Side-chain replacements in a minibinder against a bacterial DUF2829 domain-containing protein

The site on this bacterial DUF2829 domain-containing protein poses a mixed chemical problem. Aliphatic and aromatic side chains from its helices, strands and loops offer a greasy surface, but polar backbone groups lie among them. A binder must cover the former without leaving the latter short of hydrogen-bond partners. All structures and binding outcomes described here come from computation, and none has been measured.

Target sequence: MVDGGEQLRGFAANEALKQGVAPFGDAIQALKAGLRVARAGWNGKGMWLSLVTTWSGNVGPAPEQYALLPFICMRTVQADFVPWLASQTDMLADDWMVVPAA

Starting binder, 88 residues: GPDMNEVYLEFLELSPEDQEEARRRLDERTGQRPAGFELQYQALNARLFARLAEAPSQESSLEAWLEVAPEASRVAATMAEIIEEIRQ

In silico complex, binder last:
Amino acid sequence: MVDGGEQLRGFAANEALKQGVAPFGDAIQALKAGLRVARAGWNGKGMWLSLVTTWSGNVGPAPEQYALLPFICMRTVQADFVPWLASQTDMLADDWMVVPAA
Amino acid sequence: GPDMNEVYLEFLELSPEDQEEARRRLDERTGQRPAGFELQYQALNARLFARLAEAPSQESSLEAWLEVAPEASRVAATMAEIIEEIRQ
């Protein structure tokens, strides 16, 4: 039998992400779970973040396939994917939300 | 200082020829191996994420950011200057 209190607290964290009122730590946990996240203040411009956990291709001058450490990518308004580095402002924000997969 | 994400987006707006020149100038000024701006940016991001993924609180997340921020700020400022020089 599942404890409803713990499920409700987990759901509450998920609910904050659904409503765009979550802190950055919740966004990090969502990224680790394979979900897409964004700031609600990005006005729905199709911008979102996702975690890249595998990478293959040429990096730098050596054309070898390497497994890179996980990093966060941003989908831009032009639908390009670029690395993203959290600013202090992003880390202090309370408007993080989950973005559904297309 | 300049936001690394915004600088990267400005870099992507340059022509391929100007992107190559910007990479060359960044490598010269930072003394980095010719890994290029993209790999430096990815490495900084990955280093920050590794620390954030293990952080139990907002305070430890900010500490992780402080480990990365000086290098990120220097790289971003240098690339922003290079982009302005190329556009002139």
């Amino acid at each position: 039998m599942v404890d409803g209190g713990e499920q409700l607290r987990g759901f509450a964290a998920n609910e904050a992400l659904k409503q765009g009122v979550a802190p950055f730590g919740d966004a990090i946990q969502a990224l680790k779970a394979g979900l897409r996240v964004a700031r609600a203040g990005w006005n729905g411009k199709g911008m979102w973040l996702s975690l890249v956990t595998t990478w293959s291709g040429n990096v730098g001058p050596a054309p070898e396939q390497y497994a890179l450490l996980p990093f966060i990518c941003m989908r831009t308004v032009q639908a390009d994917f670029v690395p993203w580095l959290a600013s202090q402002t992003d880390m202090l924000a309370d408007d993080w939300m989950v973005v559904p997969a297309a | 200082g300049p936001d690394m994400n915004e600088v990267y987006l400005e870099f992507l707006e340059l022509s391929p020829e100007d992107q190559e020149e910007a990479r060359r100038r960044l490598d010269e000024r930072t003394g980095q191996r010719p890994a290029g701006f993209e790999l430096q940016y990815q490495a900084l991001n990955a280093r920050l994420f590794a620390r954030l993924a293990e952080a139990p609180s907002q305070e430890s997340s900010l500490e992780a950011w402080l480990e990365v921020a000086p290098e990120a700020s220097r790289v971003a400022a240098t690339m922003a200057e290079i982009i302005e020089e190329i556009r002139q």

The starting binder meets the target with helices 1, 3 and 4. Each mutant is built from, and compared with, the best design so far, called the template.

(1) Consider Asn5 to His with Leu12 to Asp, both in binder helix 1, which together are predicted to worsen binding greatly. In the template, Asn5 rests against target Trp84 and Leu85 and hydrogen-bonds to the Leu85 backbone, while Leu12 touches target Val82. The mutant has no reliable bound structure. An imidazole may miss the amide's hydrogen-bond geometry, and a carboxylate is a poor neighbor for valine, but the two effects cannot be separated.

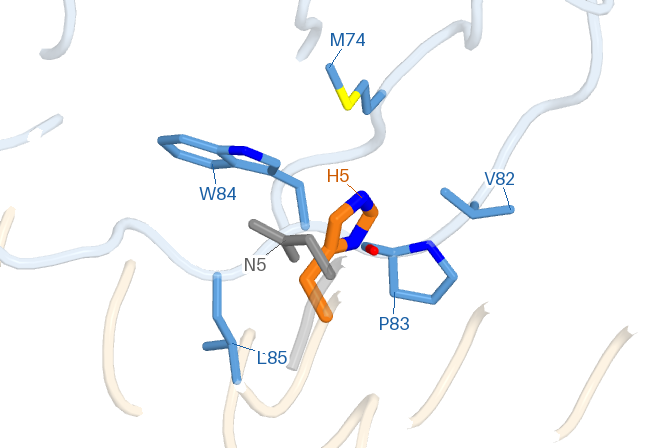
Binder Asn5 to His near target Trp84 and Leu85, with the old side chain gray, the new one orange and target residues blue. These views use one predicted model apiece and draw its polar contacts as dashes; only those that persist from model to model count as bonds in the text.

(2) Leu48 to Gln with Phe49 to Ile, in binder helix 3, is flagged for a large predicted loss of affinity. Leu48 originally lies against target Leu85, and Phe49 spans target Ile28, Leu51, Pro70 and Ile72. No trustworthy placement emerges for the mutant. Glutamine brings polarity to a greasy contact, and isoleucine lacks the ring's reach, so either could be responsible.

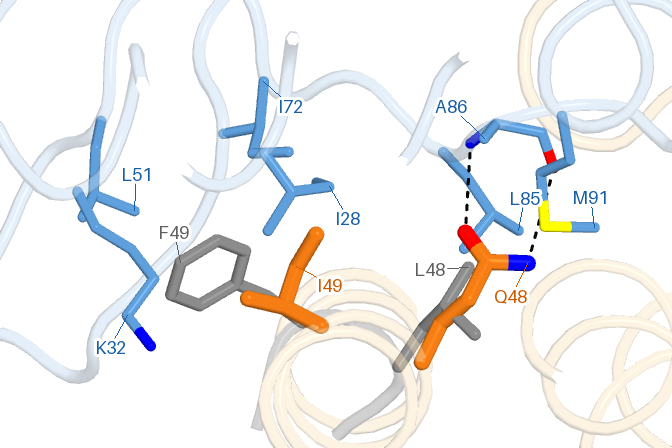
Binder Leu48 to Gln and Phe49 to Ile, with target Ile28, Leu51, Ile72 and Leu85.

(3) The mutant assessed here combines Tyr8 to Phe in helix 1 with Trp65 to Tyr in helix 4, and its computed binding is far weaker than the template's. Binder Tyr8 covers target Val82 and Pro83. Binder Trp65 lies against target Gln88 and Met91 and hydrogen-bonds to the Ala86 backbone. The mutant's position on the target is uncertain. Both replacements keep an aromatic ring but remove or move a hydrogen-bond donor, so aromatic character alone appears insufficient at one or both positions.

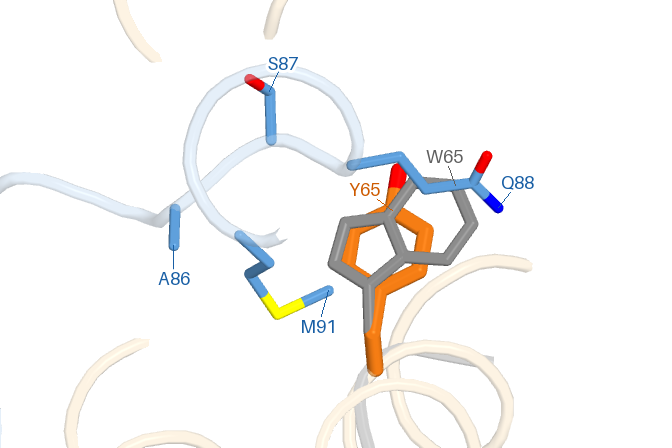
Binder Trp65 to Tyr, with target Ala86, Ser87, Gln88 and Met91.

(4) Consider Leu12 to Phe in helix 1 with Leu62 to Glu in helix 4, a pair expected to weaken binding sharply. Binder Leu12 touches target Val82, and binder Leu62 meets target Met91 and Leu92. The modelling does not settle on a complex for the mutant. Burying glutamate against two nonpolar residues would be costly, although crowding by the new phenyl ring may also contribute.

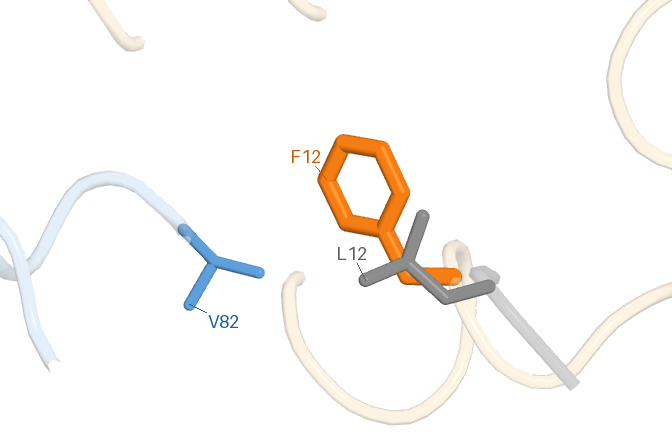
Binder Leu12 to Phe beside target Val82, superimposed on the template's pose.

(5) Asn45 to Ser in helix 3 with Ala77 to Glu in helix 4 is flagged for a predicted affinity gain. Serine gives up asparagine's packing against target Phe71, Ile72 and Trp84, yet keeps the hydrogen bonds to the Ile72 and Trp84 backbones. Binder Ala46 now reaches target Phe71 and binder Leu48 reaches target Ala86, while binder Leu12 leaves target Val82. The shorter side chain may let helix 3 sit closer. Position 77 has no persistent target contact in either form, but its contribution is untested. Both replacements enter the template.

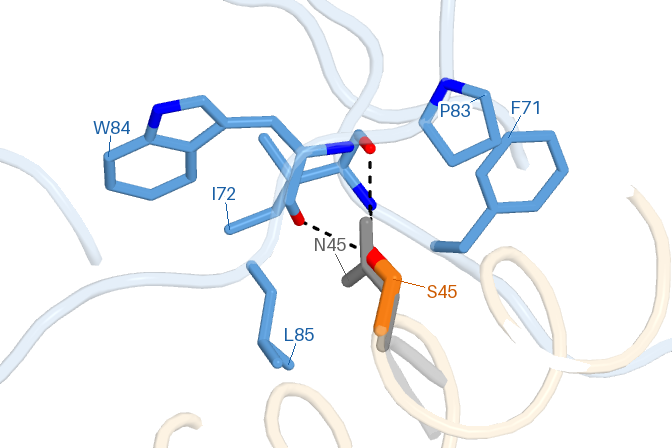
Binder Asn45 to Ser, with target Phe71, Ile72 and Trp84.

(6) For the mutant carrying Tyr8 to Val in helix 1 and Gln58 to Val in helix 4, predicted binding is weaker than the template's. Binder Val8 still touches target Val82, but Val58 only grazes target Leu92, against which the glutamine rested. Binder Tyr41 gains packing and a backbone hydrogen bond with target Leu85, without offsetting the loss. The smaller side chains probably cover less surface.

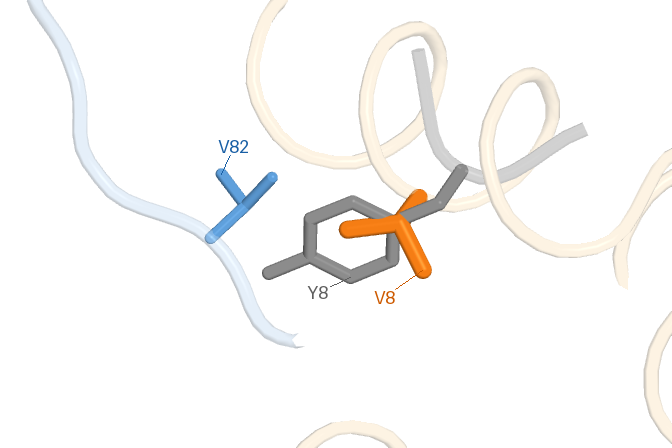
Binder Tyr8 to Val beside target Val82.

(7) Consider Tyr8 to Trp in helix 1 with Tyr41 to Pro in helix 3, which are computed to impair binding severely. Binder Tyr8 contacts target Val82, while binder Tyr41 lies on target Pro83 and Trp84 and hydrogen-bonds to the Pro83 backbone. The mutant cannot be placed with confidence. Proline lacks a backbone NH and may distort helix 3, and the indole may be too large for its site.

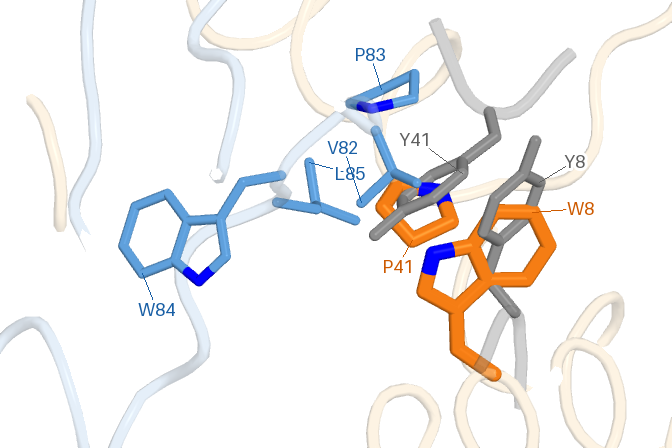
Binder Tyr8 to Trp and Tyr41 to Pro near target Val82, Pro83 and Trp84, overlaid on the template's pose.

(8) Ala46 to Gly with Ala53 to Lys, both in helix 3, is flagged for a steep fall in predicted affinity. Binder Ala46 fits against target Leu69 and Phe71. Binder Ala53 touches target Lys32 and hydrogen-bonds to it through its own backbone. No dependable complex is obtained for the mutant. Glycine removes the packing methyl and tends to loosen helices, while lysine sets like charges side by side; either is a plausible cause.

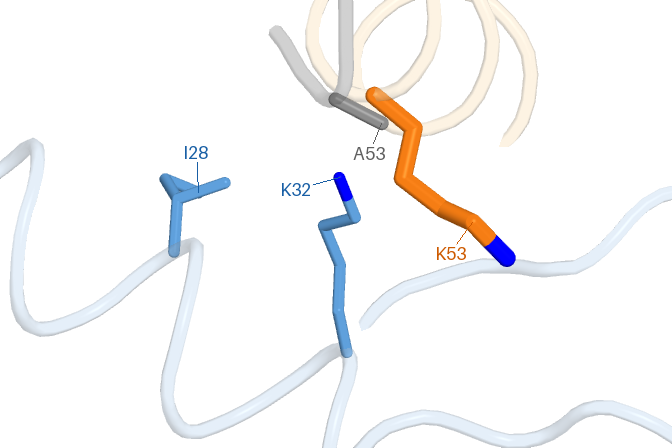
Binder Ala53 to Lys near target Ile28 and Lys32, shown on the template's pose.

(9) Here the mutant is Ser45 to His alone, in helix 3, and its modelled binding is far weaker than the template's. Binder Ser45 hydrogen-bonds to the backbones of target Ile72 and Trp84, whereas the histidine mutant has no well-defined binding mode. Since both asparagine and serine make these bonds, the site probably accepts a compact polar group but has no room for a rigid ring.

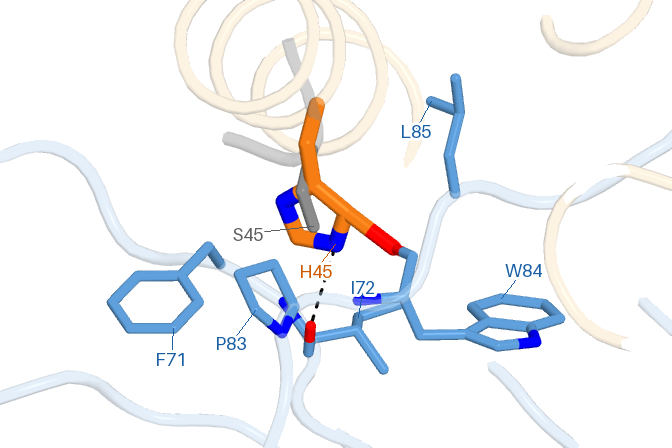
Binder Ser45 to His, with target Phe71, Ile72 and Trp84.

(10) Consider Met4 to Leu in helix 1 with Leu44 to Trp in helix 3, which are predicted to worsen binding. Both binder positions touch target Leu85 before and after, and binder Leu39 loses its contact with target Tyr66. Branching or extra bulk around Leu85 may shift the binder, but the contacts do not clearly explain the loss.

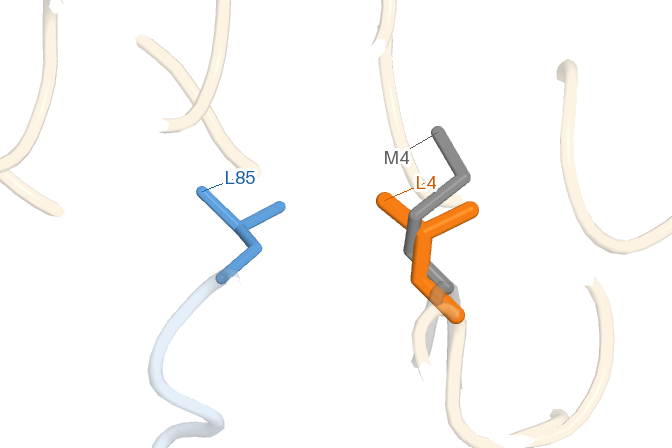
Binder Met4 to Leu beside target Leu85.

(11) Ala46 to Ile with Leu48 to Phe, in helix 3, is flagged for a large expected loss of affinity. In the template, binder Ala46 meets target Leu69 and Phe71, and binder Leu48 meets target Leu85 and Ala86. The mutant yields no credible arrangement on the target. Both replacements are hydrophobic but larger, which suggests that at least one overfills a snug contact.

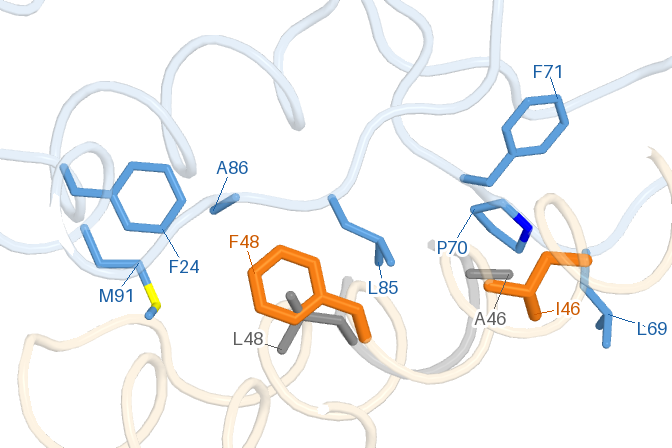
Binder Ala46 to Ile and Leu48 to Phe, with target Leu69, Phe71, Leu85 and Ala86.

(12) The mutant examined is Tyr41 to Ser, in helix 3, and its predicted binding is far stronger than the template's. Serine still touches target Pro83 but gives up tyrosine's hydrogen bond to that backbone and its packing on target Trp84. Binder Leu39 also loses target Tyr66. These lost contacts do not explain the gain. One inference is that the ring crowds the interface, and that serine relieves this without proline's constraint on the backbone. Ser41 joins the template.

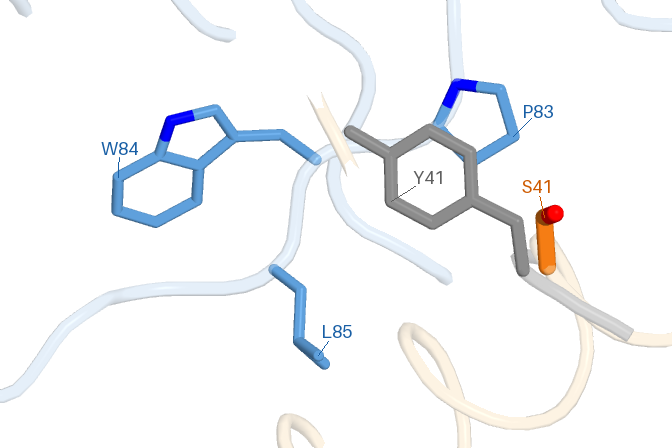
Binder Tyr41 to Ser, with target Pro83, Trp84 and Leu85.

(13) Consider Phe49 to Tyr in helix 3 with Ser61 to Ala in helix 4, which together are computed to improve binding. Binder Tyr49 keeps target Leu51, Pro70 and Ile72 but no longer touches Ile28 or Lys32, and binder Leu48 loses target Met91. Position 61 only brushes Met91 in either form. The contacts leave the gain unexplained, though the hydroxyl may suit a partly exposed ring edge, and alanine may stabilize helix 4. Both replacements are carried forward.

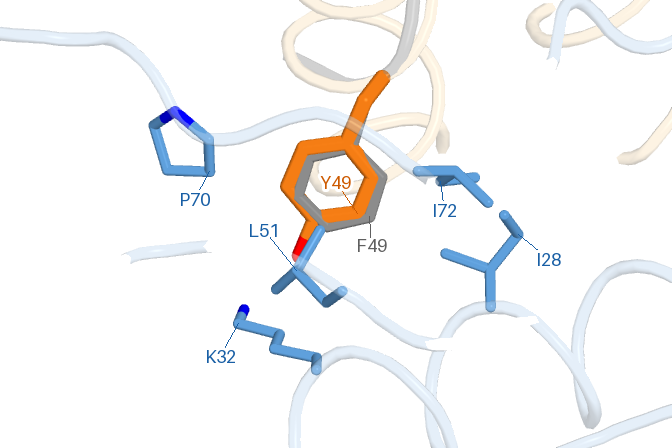
Binder Phe49 to Tyr, with target Ile28, Lys32, Leu51, Pro70 and Ile72.

(14) Ser73 to Glu, in helix 4, is flagged as having little effect on predicted affinity. Neither side chain makes a lasting contact with the target, so the added charge probably stays clear of the interface. The template keeps Ser73.

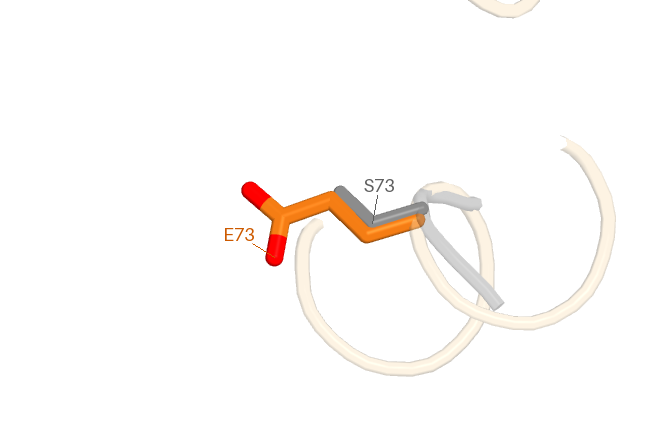
Binder Ser73 to Glu, with no target residue near enough to draw.

(15) The mutant assessed is Gln58 to Val alone, in helix 4, and its computed binding is on par with the template's. Both side chains merely skim target Met91 and Leu92. Binder Leu48 gains target Ala86 and Met91, and binder Leu62 gains target Gln88, with no evident benefit. This points to Tyr8 to Val as the likelier cause of the loss in mutant 6, although the template has since changed. Gln58 stays.

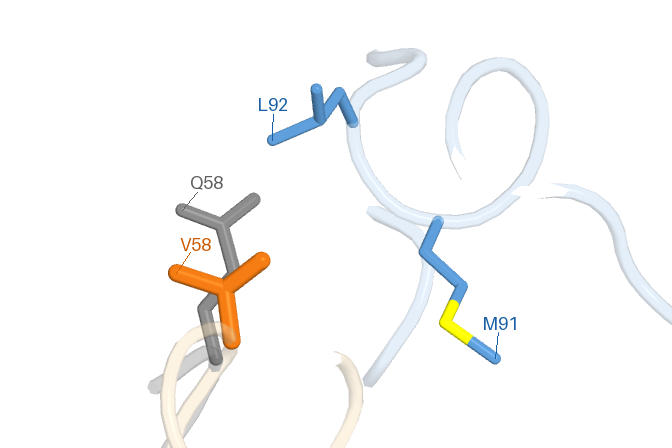
Binder Gln58 to Val, with target Met91 and Leu92.

(16) Consider Leu48 to Arg, in helix 3, which is predicted to weaken binding drastically. Binder Leu48 rests on target Leu85, and the arginine mutant has no convincing bound structure. A long, charged side chain is probably hard to bury here. Together with the glutamine and phenylalanine mutants, each of which carries a second replacement, this suggests a need for a medium-sized aliphatic residue.

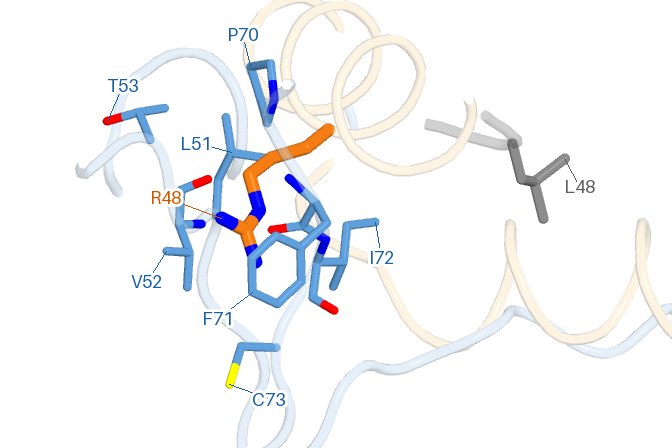
Binder Leu48 to Arg, laid over the template's pose, with target Leu51, Pro70, Phe71 and Ile72.

(17) Asn5 to Phe in helix 1 with Trp65 to Leu in helix 4 is flagged for a major predicted loss of affinity. Binder Asn5 touches target Trp84 and hydrogen-bonds to the Leu85 backbone. Binder Trp65 hydrogen-bonds to the target Ala86 backbone and covers Ser87, Gln88 and Met91. How the mutant would bind is unresolved. Neither new side chain can hydrogen-bond, so two neighboring target backbone groups probably lose their partners.

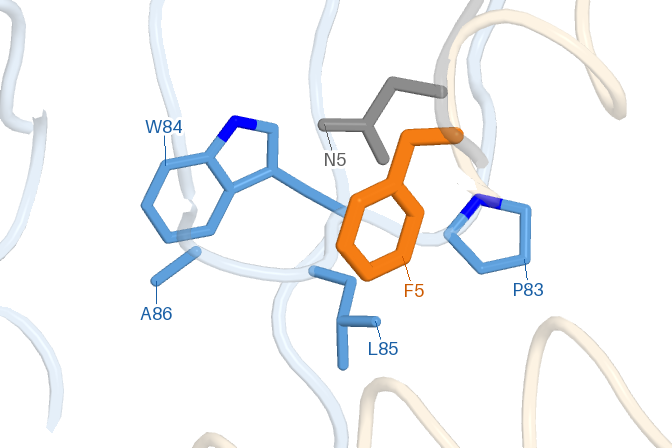
Binder Asn5 to Phe near target Trp84, Leu85 and Ala86, superimposed on the template's pose.

(18) For the mutant combining Gln58 to Pro with Trp65 to Tyr, both in helix 4, modelled binding is weaker than the template's. Binder Tyr65 still covers target Ser87, Gln88 and Met91 but lacks the hydrogen bond to the Ala86 backbone, and Pro58 loses glutamine's faint contact with Met91 and Leu92. Binder Leu48 gains target Ala86 and Met91 and binder Leu62 gains Gln88, while binder Ala46 loses Phe71. The missing indole hydrogen bond is a plausible cause, consistent with mutants 3 and 17, although proline may also disturb the helix.

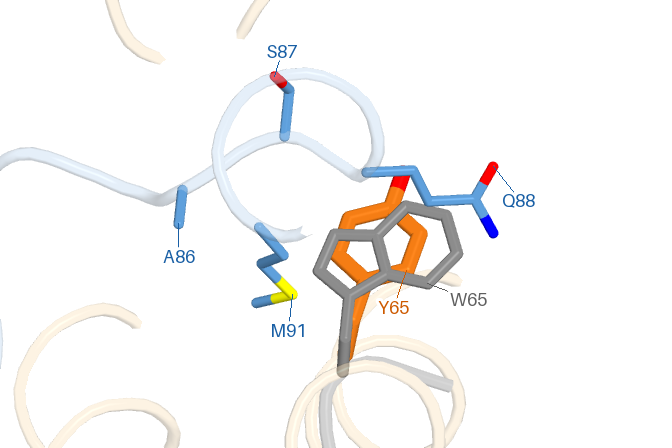
Binder Trp65 to Tyr, with target Ala86, Ser87, Gln88 and Met91.

The best design is mutant 13, which carries Tyr41 to Ser, Asn45 to Ser, Phe49 to Tyr, Ser61 to Ala and Ala77 to Glu. Its interface is modelled with confidence, and it is predicted to bind far better than the starting binder.

Final binder: GPDMNEVYLEFLELSPEDQEEARRRLDERTGQRPAGFELQSQALSARLYARLAEAPSQESALEAWLEVAPEASRVAETMAEIIEEIRQ

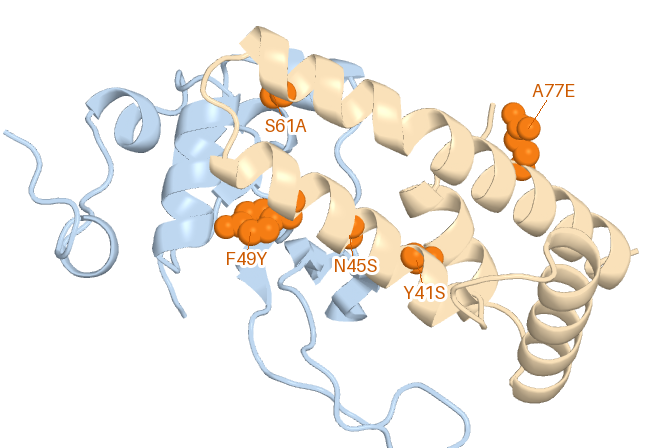
The final complex, with the target pale blue, the binder pale orange and side chains that differ from the start as orange spheres.

The predictions favor a binder that pairs the target's backbone with well-fitted polar groups: Asn5 for target Leu85, Ser45 for Ile72 and Trp84, and Trp65 for Ala86. Along helix 3 they favor small side chains, with Ser41 beside target Pro83 and Ala46 against Leu69 and Phe71. The nonpolar surface is covered by binder Tyr8 on target Val82 and Pro83, Leu48 on Leu85, Tyr49 on Leu51, Pro70 and Ile72, Leu52 on Phe24 and Ile28, and Leu62 on Met91 and Leu92. Binder positions 58 and 73 appear more tolerant.

The clearest features to avoid, each supported by a single replacement, are a ring at binder position 41 or 45 and arginine at 48. Paired replacements argue more tentatively against losing the hydrogen bonds at 5 and 65, resizing 8 or 46, placing charge at 53 or 62, and introducing proline into the helices. On this surface, predicted binding appears to depend more on fit than on the number of contacts.